A binder for this site on the Fic/DOC family protein from Microbulbifer had to satisfy several kinds of chemistry at once. One helical stretch offered carboxylates and other polar groups, which call for complementary charges and hydrogen bonds. Nearby lay a patch of aliphatic and aromatic side chains, bordered by both basic and acidic residues. A 73-residue minibinder had to cover the nonpolar surface without leaving the polar groups buried and unpaired.

The target sequence was: MVNVDDLSHLDASDIEAIHDSILEQYPGLPGNKPGMSAEAVVGRIFANIYYRQFSGIEQVAAIYAEAIARGHVFNDGNKRTALVSTFTFLEGNGFTIVAPDDVLADWIVDLAEGKRNNSEFAMWLKGKLRRLRTTPEVELL

The starting binder was: MTEYEEVLEYLKDMYFRIARKLSEAESSGAPEEEVAYWRRRLRIQLSMIRMFEYNPGLFDFFTPFFKGKPRDR

Co-folded model of the target and the binder:
Amino acid sequence: MVNVDDLSHLDASDIEAIHDSILEQYPGLPGNKPGMSAEAVVGRIFANIYYRQFSGIEQVAAIYAEAIARGHVFNDGNKRTALVSTFTFLEGNGFTIVAPDDVLADWIVDLAEGKRNNSEFAMWLKGKLRRLRTTPEVELL
Amino acid sequence: MTEYEEVLEYLKDMYFRIARKLSEAESSGAPEEEVAYWRRRLRIQLSMIRMFEYNPGLFDFFTPFFKGKPRDR
Repeated sequence: MVNVDDLSHLDASDIEAIHDSILEQYPGLPGNKPGMSAEAVVGRIFANIYYRQFSGIEQVAAIYAEAIARGHVFNDGNKRTALVSTFTFLEGNGFTIVAPDDVLADWIVDLAEGKRNNSEFAMWLKGKLRRLRTTPEVELL
Repeated sequence: MTEYEEVLEYLKDMYFRIARKLSEAESSGAPEEEVAYWRRRLRIQLSMIRMFEYNPGLFDFFTPFFKGKPRDR
């Protein structure tokens, strides 16, 4: 069982900084869609996860992925922001995803288009998580 | 060098550029919000690098050669 209160969560500033990183490295149309905000997406994520019990962190990660991919917060980069946000959330909690083929990208596209839902994605993620080492900056260098 | 290797090296170079931005903000006494922003950017850059290291198949999803086209596979 996963206690949602014990997890490190993303806030709106995190999601906006992720989007900035995406557009700096992979150019697209900047800015938010009218009437949309990262705060609203984060609010919907928390409404979906608070007071629930989860068998694994992948269930919470999939909720982040779906909400951000479908949130229509940004003019460009919503799918990439969803993917990077999912990784950032997991790494803040000591995990990463290891799926070396391109199936993970297809999942993000399918979530964004409504062809798949977060429960299906969580089921696929099960067994794809790897626990990170405690000194990640050493592994970078 | 493959396109994957070029992207990975680019992301690592960006990590050090972001680290320099953070160092400059700290040493110049920039507002706490600006310092916090660059700390976020640095953490995010590490996550992106690790994401590509563990998931080389994501290369096509982020490559600029596919900018302007929907990516469905």

All structures and binding outcomes here were computed, and none was measured. The binder had two helices followed by a long C-terminal loop. Each variant was made from, and compared with, the best design so far, called the reference. Swaps always refer to binder residues.

## Variant 1: K67I

The binder's K67 lay in the terminal loop and had no persistent contact with the target. The predicted call for K67I was that binding stayed flat. Isoleucine found no partner either, so trading a charge for a nonpolar group probably mattered little here. The starting design remained the reference.

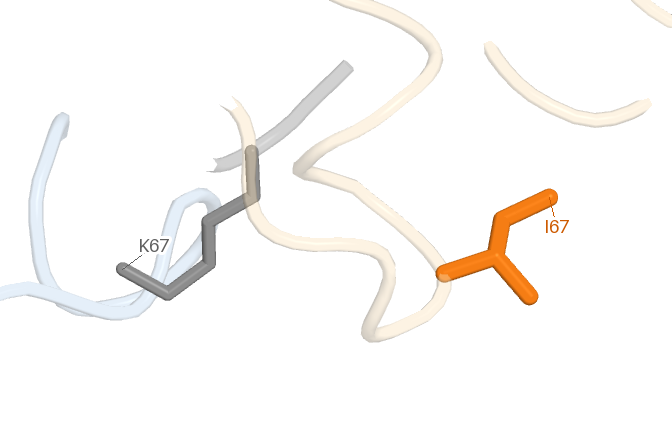
K67I is shown with the old binder laid onto the new pose, the old side chain gray and the new one orange; target residues, blue in these close-ups, are too distant to appear. In every panel, a dashed line is a polar contact in that particular model; the description keeps to bonds found in a majority of the models.

## Variant 2: K67I+R73F

K67I was paired with a swap of the binder's last residue, R73, which only grazed the target's D102. Against the reference, the pair won on predicted binding.

I67 still touched nothing consistently, but F73 settled against the target's K79 and R80. The backbone of the binder's F62 gained a hydrogen bond to target Y26, while a few packing contacts elsewhere disappeared. Since K67I alone had tied, R73F was the probable source of the gain. An aromatic ring can lie along lysine and arginine side chains, whose charge would repel another arginine. Both swaps were carried forward.

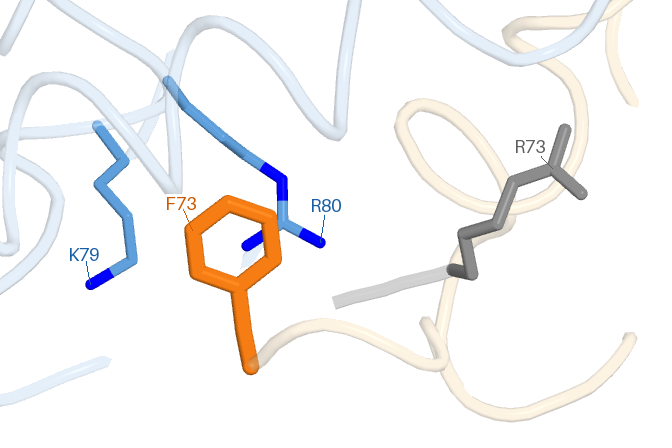
R73F is shown beside target K79 and R80, with the old binder laid onto the new pose.

## Variant 3: R41F+L58Q

In the binder's second helix, R41 lay against target A17, D20 and S21, hydrogen-bonded to S21 and formed a salt bridge with E24. In the loop, L58 rested on target L83, L104 and A105. The variant was expected to bind far more weakly than the reference.

No reliable pose emerged, so new contacts could not be assigned. Each swap plausibly mismatched its surroundings, one removing a positive charge beside acids and the other placing an amide on a nonpolar patch. Their effects could not be separated, and neither was kept.

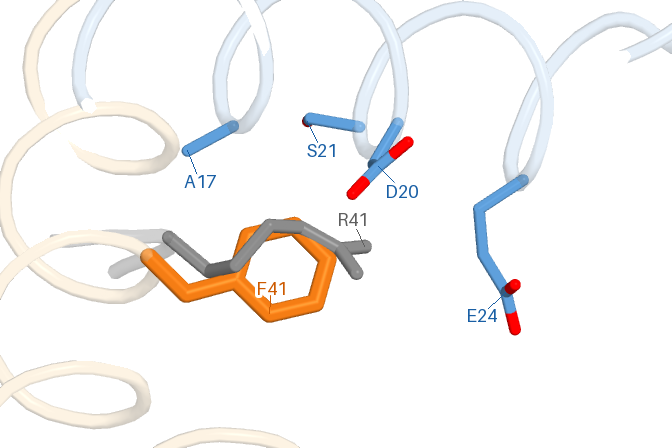
R41F is shown with target A17, D20, S21 and E24.

## Variant 4: I49W

I49, in the binder's second helix, touched L140 near the target's C-terminus. I49W was notable for greatly impairing predicted binding.

Tryptophan still reached L140, and the binder's S47 gained a hydrogen bond to target T88. Farther away, however, the binder's Y37 lost its hold on target A17 and D20, and its M14 left target Q25. The bulky ring may have disturbed the seating of the helices, although the local contacts did not explain the loss. The reference stood.

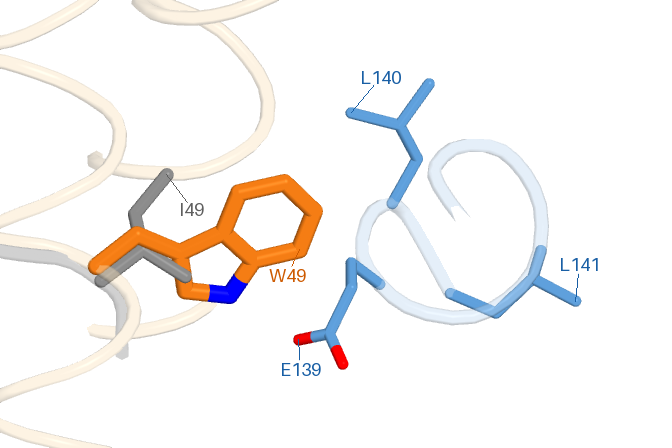
I49W is shown with target E139, L140 and L141.

## Variant 5: M51I+D72H

The binder's M51, in the second helix, spanned target L83, V84 and F87, whereas D72 in the loop had no regular partner. For this pair, the computed verdict was that binding went down.

I51 kept V84 and F87 but no longer reached L83, and H72 made no lasting contact. The binder's N55 also lost its hydrogen bond to the backbone of target I97. A shorter, branched side chain may have fitted the patch less well than flexible methionine, but D72H could have contributed. Both swaps were dropped.

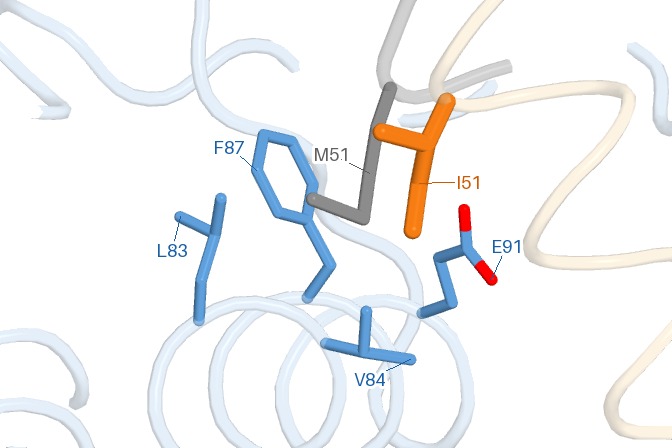
M51I is shown with target L83, V84, F87 and E91.

## Variant 6: M14W

M14, in the binder's first helix, leaned on target E24 and Q25. Set against the reference, M14W was the predicted winner on binding.

Tryptophan met the same residues, and the binder's Y10 gained a hydrogen bond to the backbone of target Q25, although F73 lost touch with target K79. The broad indole ring probably covered the methylene groups of E24 and Q25 more fully, and may have helped position Y10. M14W joined K67I and R73F in the new reference.

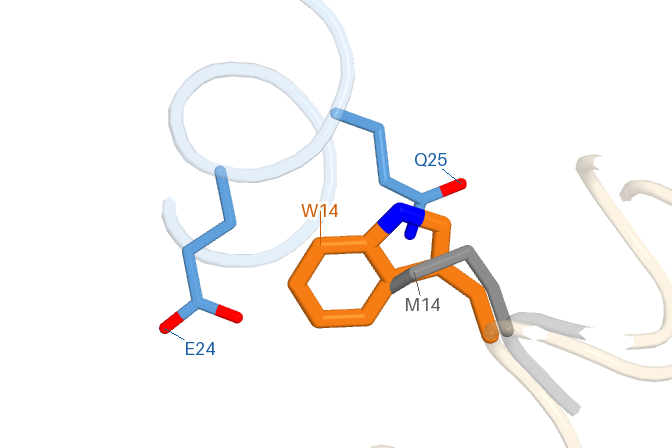
M14W is shown with target E24 and Q25.

## Variant 7: Y10N+Y37A

The binder's Y10 rested on target Q25 and bonded to its backbone. Y37, in the second helix, covered target A17 and D20 and hydrogen-bonded to D20. This variant was expected to show much weaker binding than the reference.

N10 merely brushed target Y26, and A37 had no stable contact. The binder's R40 and R41 also lost some packing against the acidic helix. The short replacements apparently could not supply the reach and surface of the tyrosines, though the share due to each was unknown. Neither swap was retained.

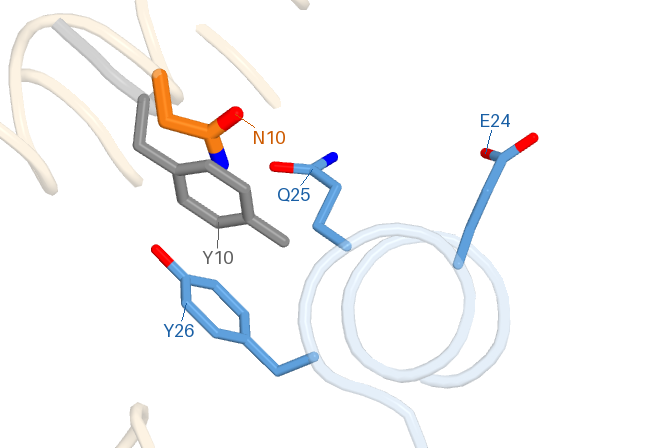
Y10N is shown with target E24, Q25 and Y26.

## Variant 8: L11P+F73N

L11, in the binder's first helix, only skimmed target Q25 and Y26. F73 now lay against target R80, A105 and V109. The point of interest was that the pair did not move predicted binding appreciably.

P11 remained marginal and N73 had no settled contact. The backbones of the binder's F61 and F62 lost their hydrogen bonds to the target, while its F52, L58 and F61 gained packing. Those gains may have offset the losses, but the tie was hard to explain, especially as proline usually disrupts helices. The reference was unchanged.

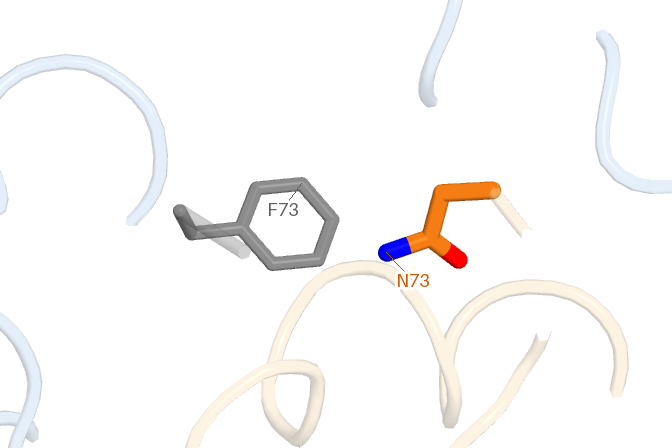
F73N is shown with the old binder laid onto the new pose and no target residue near enough to draw.

## Variant 9: Y54N

Y54, at the end of the binder's second helix, lay over target T96 and V98. The call from the modelling was flat binding for Y54N. Asparagine made only glancing contact with target T96, I97 and V98, which suggested that the ring had contributed little at this edge of the site. The swap was not adopted.

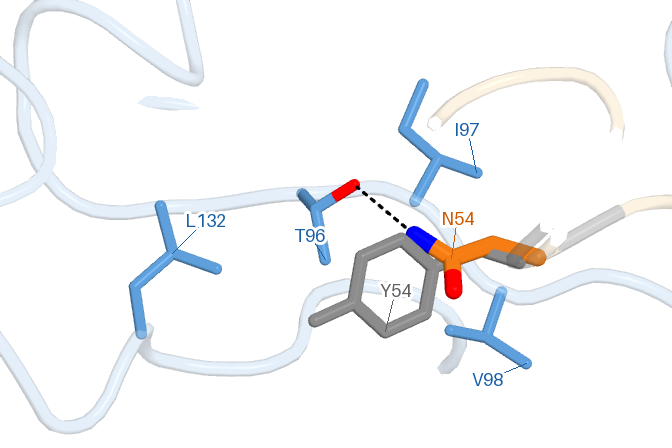
Y54N is shown with target T96, I97, V98 and L132.

## Variant 10: S47G+M51Q

In the binder's second helix, S47 hydrogen-bonded to target E91, and M51 covered target L83, V84 and F87. Against the reference, this pair lost on modelled binding.

Glycine, lacking a hydroxyl, scarcely touched E91, and Q51 retained only F87. Glutamine approaches methionine in length, but its amide probably suited the nonpolar patch poorly. The lost hydrogen bond and glycine's low helix propensity were also possible causes. Both swaps were set aside.

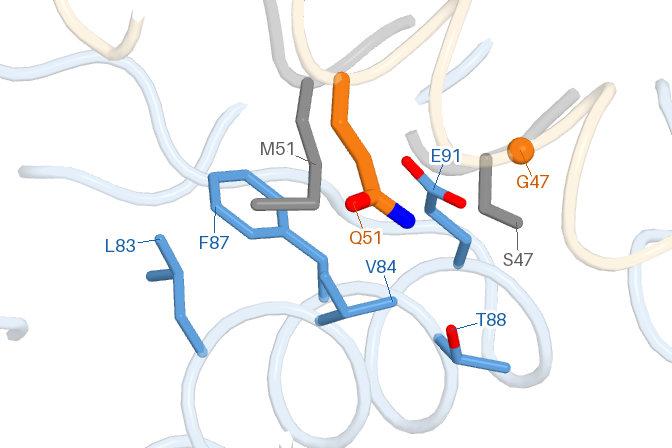
S47G+M51Q is shown with target L83, V84, F87, T88 and E91.

## Variant 11: G68K

G68, in the binder's loop, had no consistent partner on the target. G68K was expected to bind on par with the reference. Lysine found no partner either, so its charge was presumably left to the solvent, and glycine was retained.

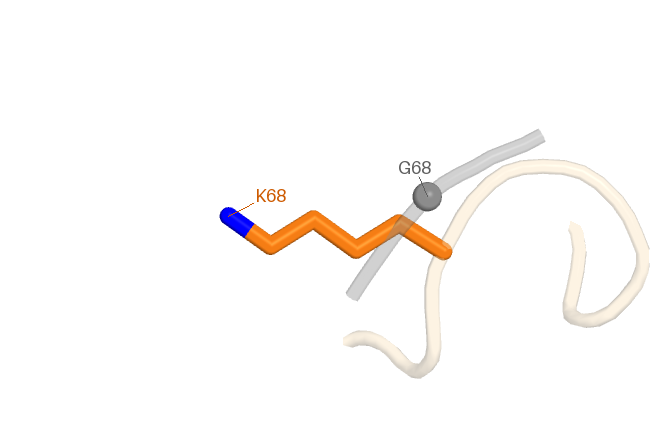
G68K is shown with no target residue close enough to draw.

## Variant 12: F62L

In the reference, the binder's loop residue F62 hydrogen-bonded through its backbone to target Y26. F62L was of interest for leaving predicted binding about where it was. Leucine preserved the bond, which needs no particular side chain, and this probably accounted for the tie. The reference kept F62.

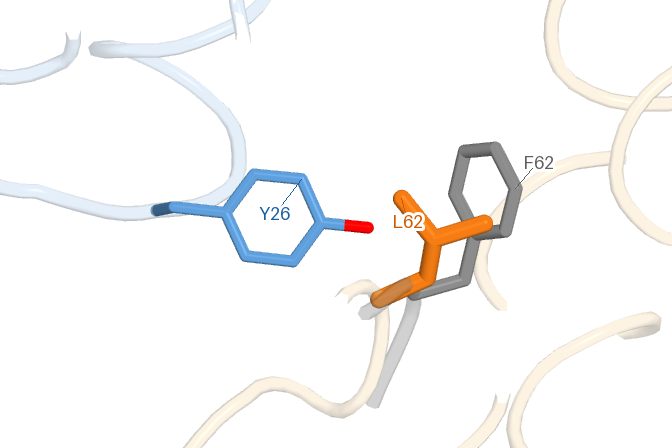
F62L is shown with target Y26.

## Variant 13: Y37F+F73N

The binder's Y37 covered target A17 and D20, donating a hydrogen bond to D20, while F73 rested on target R80, A105 and V109. The predicted call was that binding went sharply down.

F37 had no lasting contact despite keeping the ring, and the binder's R41 lost its packing against A17 and D20. N73 touched target R80 and made backbone hydrogen bonds with K79 and R80. Because F73N had been tolerated alongside L11P, suspicion fell on the missing hydroxyl at position 37, although no variant isolated it. The pair was discarded.

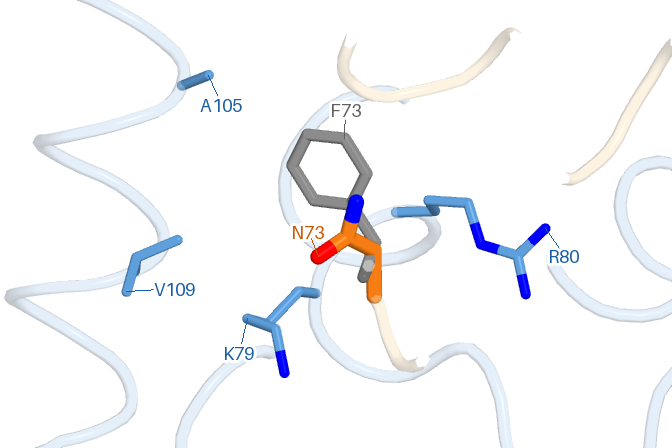
F73N is shown with target K79, R80, A105 and V109.

## Variant 14: R71K

R71, in the binder's loop, formed a salt bridge with target D106. Compared with the reference, R71K tied on computed binding. Lysine lost the bridge and only brushed target R80. An exposed ion pair on a flexible tail may be worth little, since water competes for both charges. The swap was not carried forward.

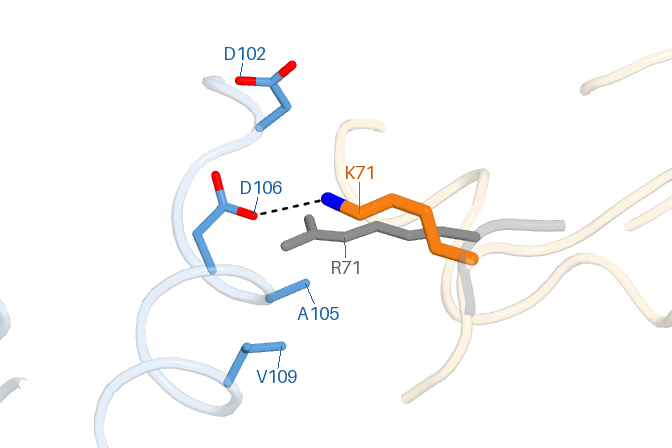
R71K is shown with target D102, A105, D106 and V109.

## Variant 15: F73V

The binder's terminal F73 contacted target R80, A105 and V109. The F73V variant was predicted to show weaker binding than the reference.

Valine reached only R80, and the binder's R71 lost its bridge to target D106. Reduced coverage was a plausible cause, but an incomplete one, since L11P+F73N had given up the ring and tied. The ring's value apparently depended on how the surrounding loop settled. F73 stayed.

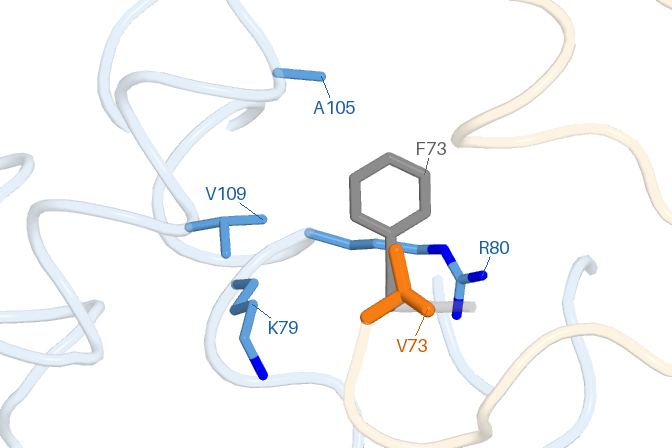
F73V is shown with target K79, R80, A105 and V109.

## Variant 16: R41Q

The binder's R41 lay along target A17, D20 and S21, with a hydrogen bond to S21 and a salt bridge to E24. R41Q merited attention because it severely impaired computed binding.

Glutamine made only faint contact with A17 and S21, and the binder's neighbouring Y37 and R40 lost some packing. Polarity alone was evidently insufficient, and the position probably needed arginine's length and charge. This also fitted the result for R41F+L58Q. The reference was retained.

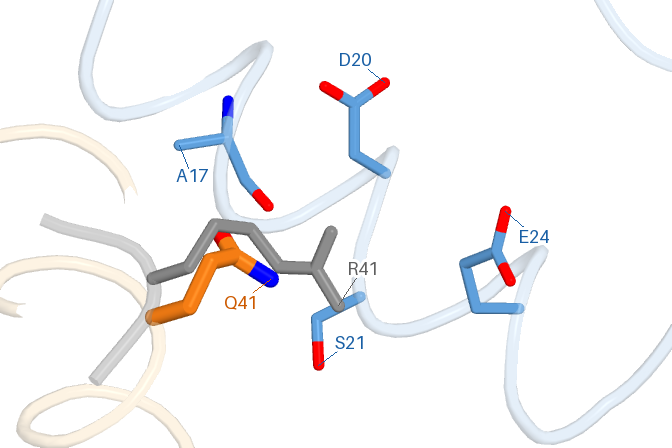
R41Q is shown with target A17, D20, S21 and E24.

## Variant 17: M51S+F61E

The binder's M51 covered target L83, V84 and F87. In the loop, F61 nestled against target R80, L83 and V84, with its backbone bonded to R80. The modelled verdict was that binding fell steeply.

The binder shifted on the target. S51 kept only F87, while E61 grazed Y26 and R80 without forming a salt bridge. Together the swaps uncovered L83 and V84, probably removing a nonpolar anchor, though their separate costs were unknown. Neither was kept.

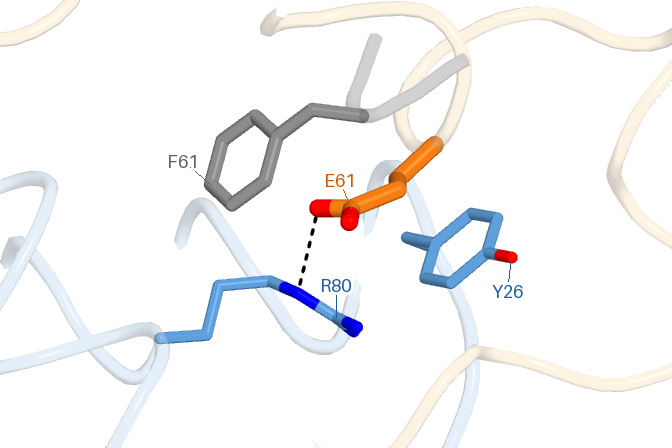
F61E is shown with target Y26 and R80, with the old binder laid onto the new pose.

## The resulting design

The best design was variant 6, carrying M14W+K67I+R73F. It was predicted to bind better than the start, and its interface was modelled with confidence.

Its sequence was: MTEYEEVLEYLKDWYFRIARKLSEAESSGAPEEEVAYWRRRLRIQLSMIRMFEYNPGLFDFFTPFFIGKPRDF

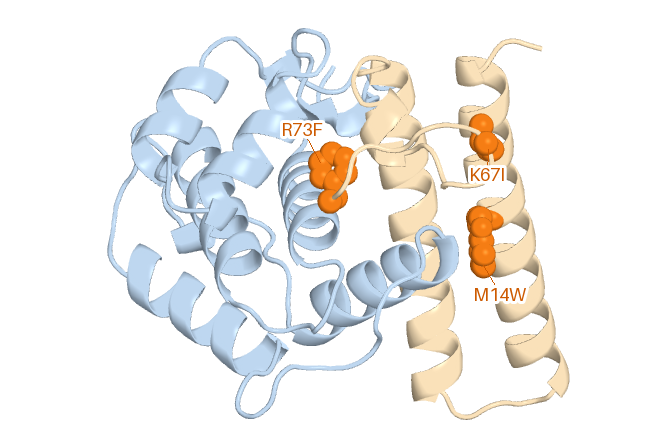
The final complex is shown with the target pale blue, the binder pale orange and the side chains that differ from the start as orange spheres.

Along the target's acidic helix, the predictions favored long side chains with matching polar tips. The clearest case was the binder's R41, paired with target S21 and E24. Tyrosine at binder position 37 appeared to need its hydroxyl for target D20, and tryptophan at 14 was preferred to methionine over target E24 and Q25, alongside the binder's Y10. The binder's R40 and R43 paired with target D14, but were never varied.

On the target's nonpolar patch around L83, V84 and F87, the predictions favored keeping the binder's M51, L58 and F61, although these were only changed in combination with other swaps. Phenylalanine at binder position 73, beside target R80, was preferred to arginine or valine, with some dependence on context. Binder positions 54, 62, 67, 68 and 71 tolerated the swaps tried. The changes to avoid, on these predictions, were removing the charge at 41 or the hydroxyl at 37, putting small or polar groups on the nonpolar patch, and placing a bulky tryptophan at 49.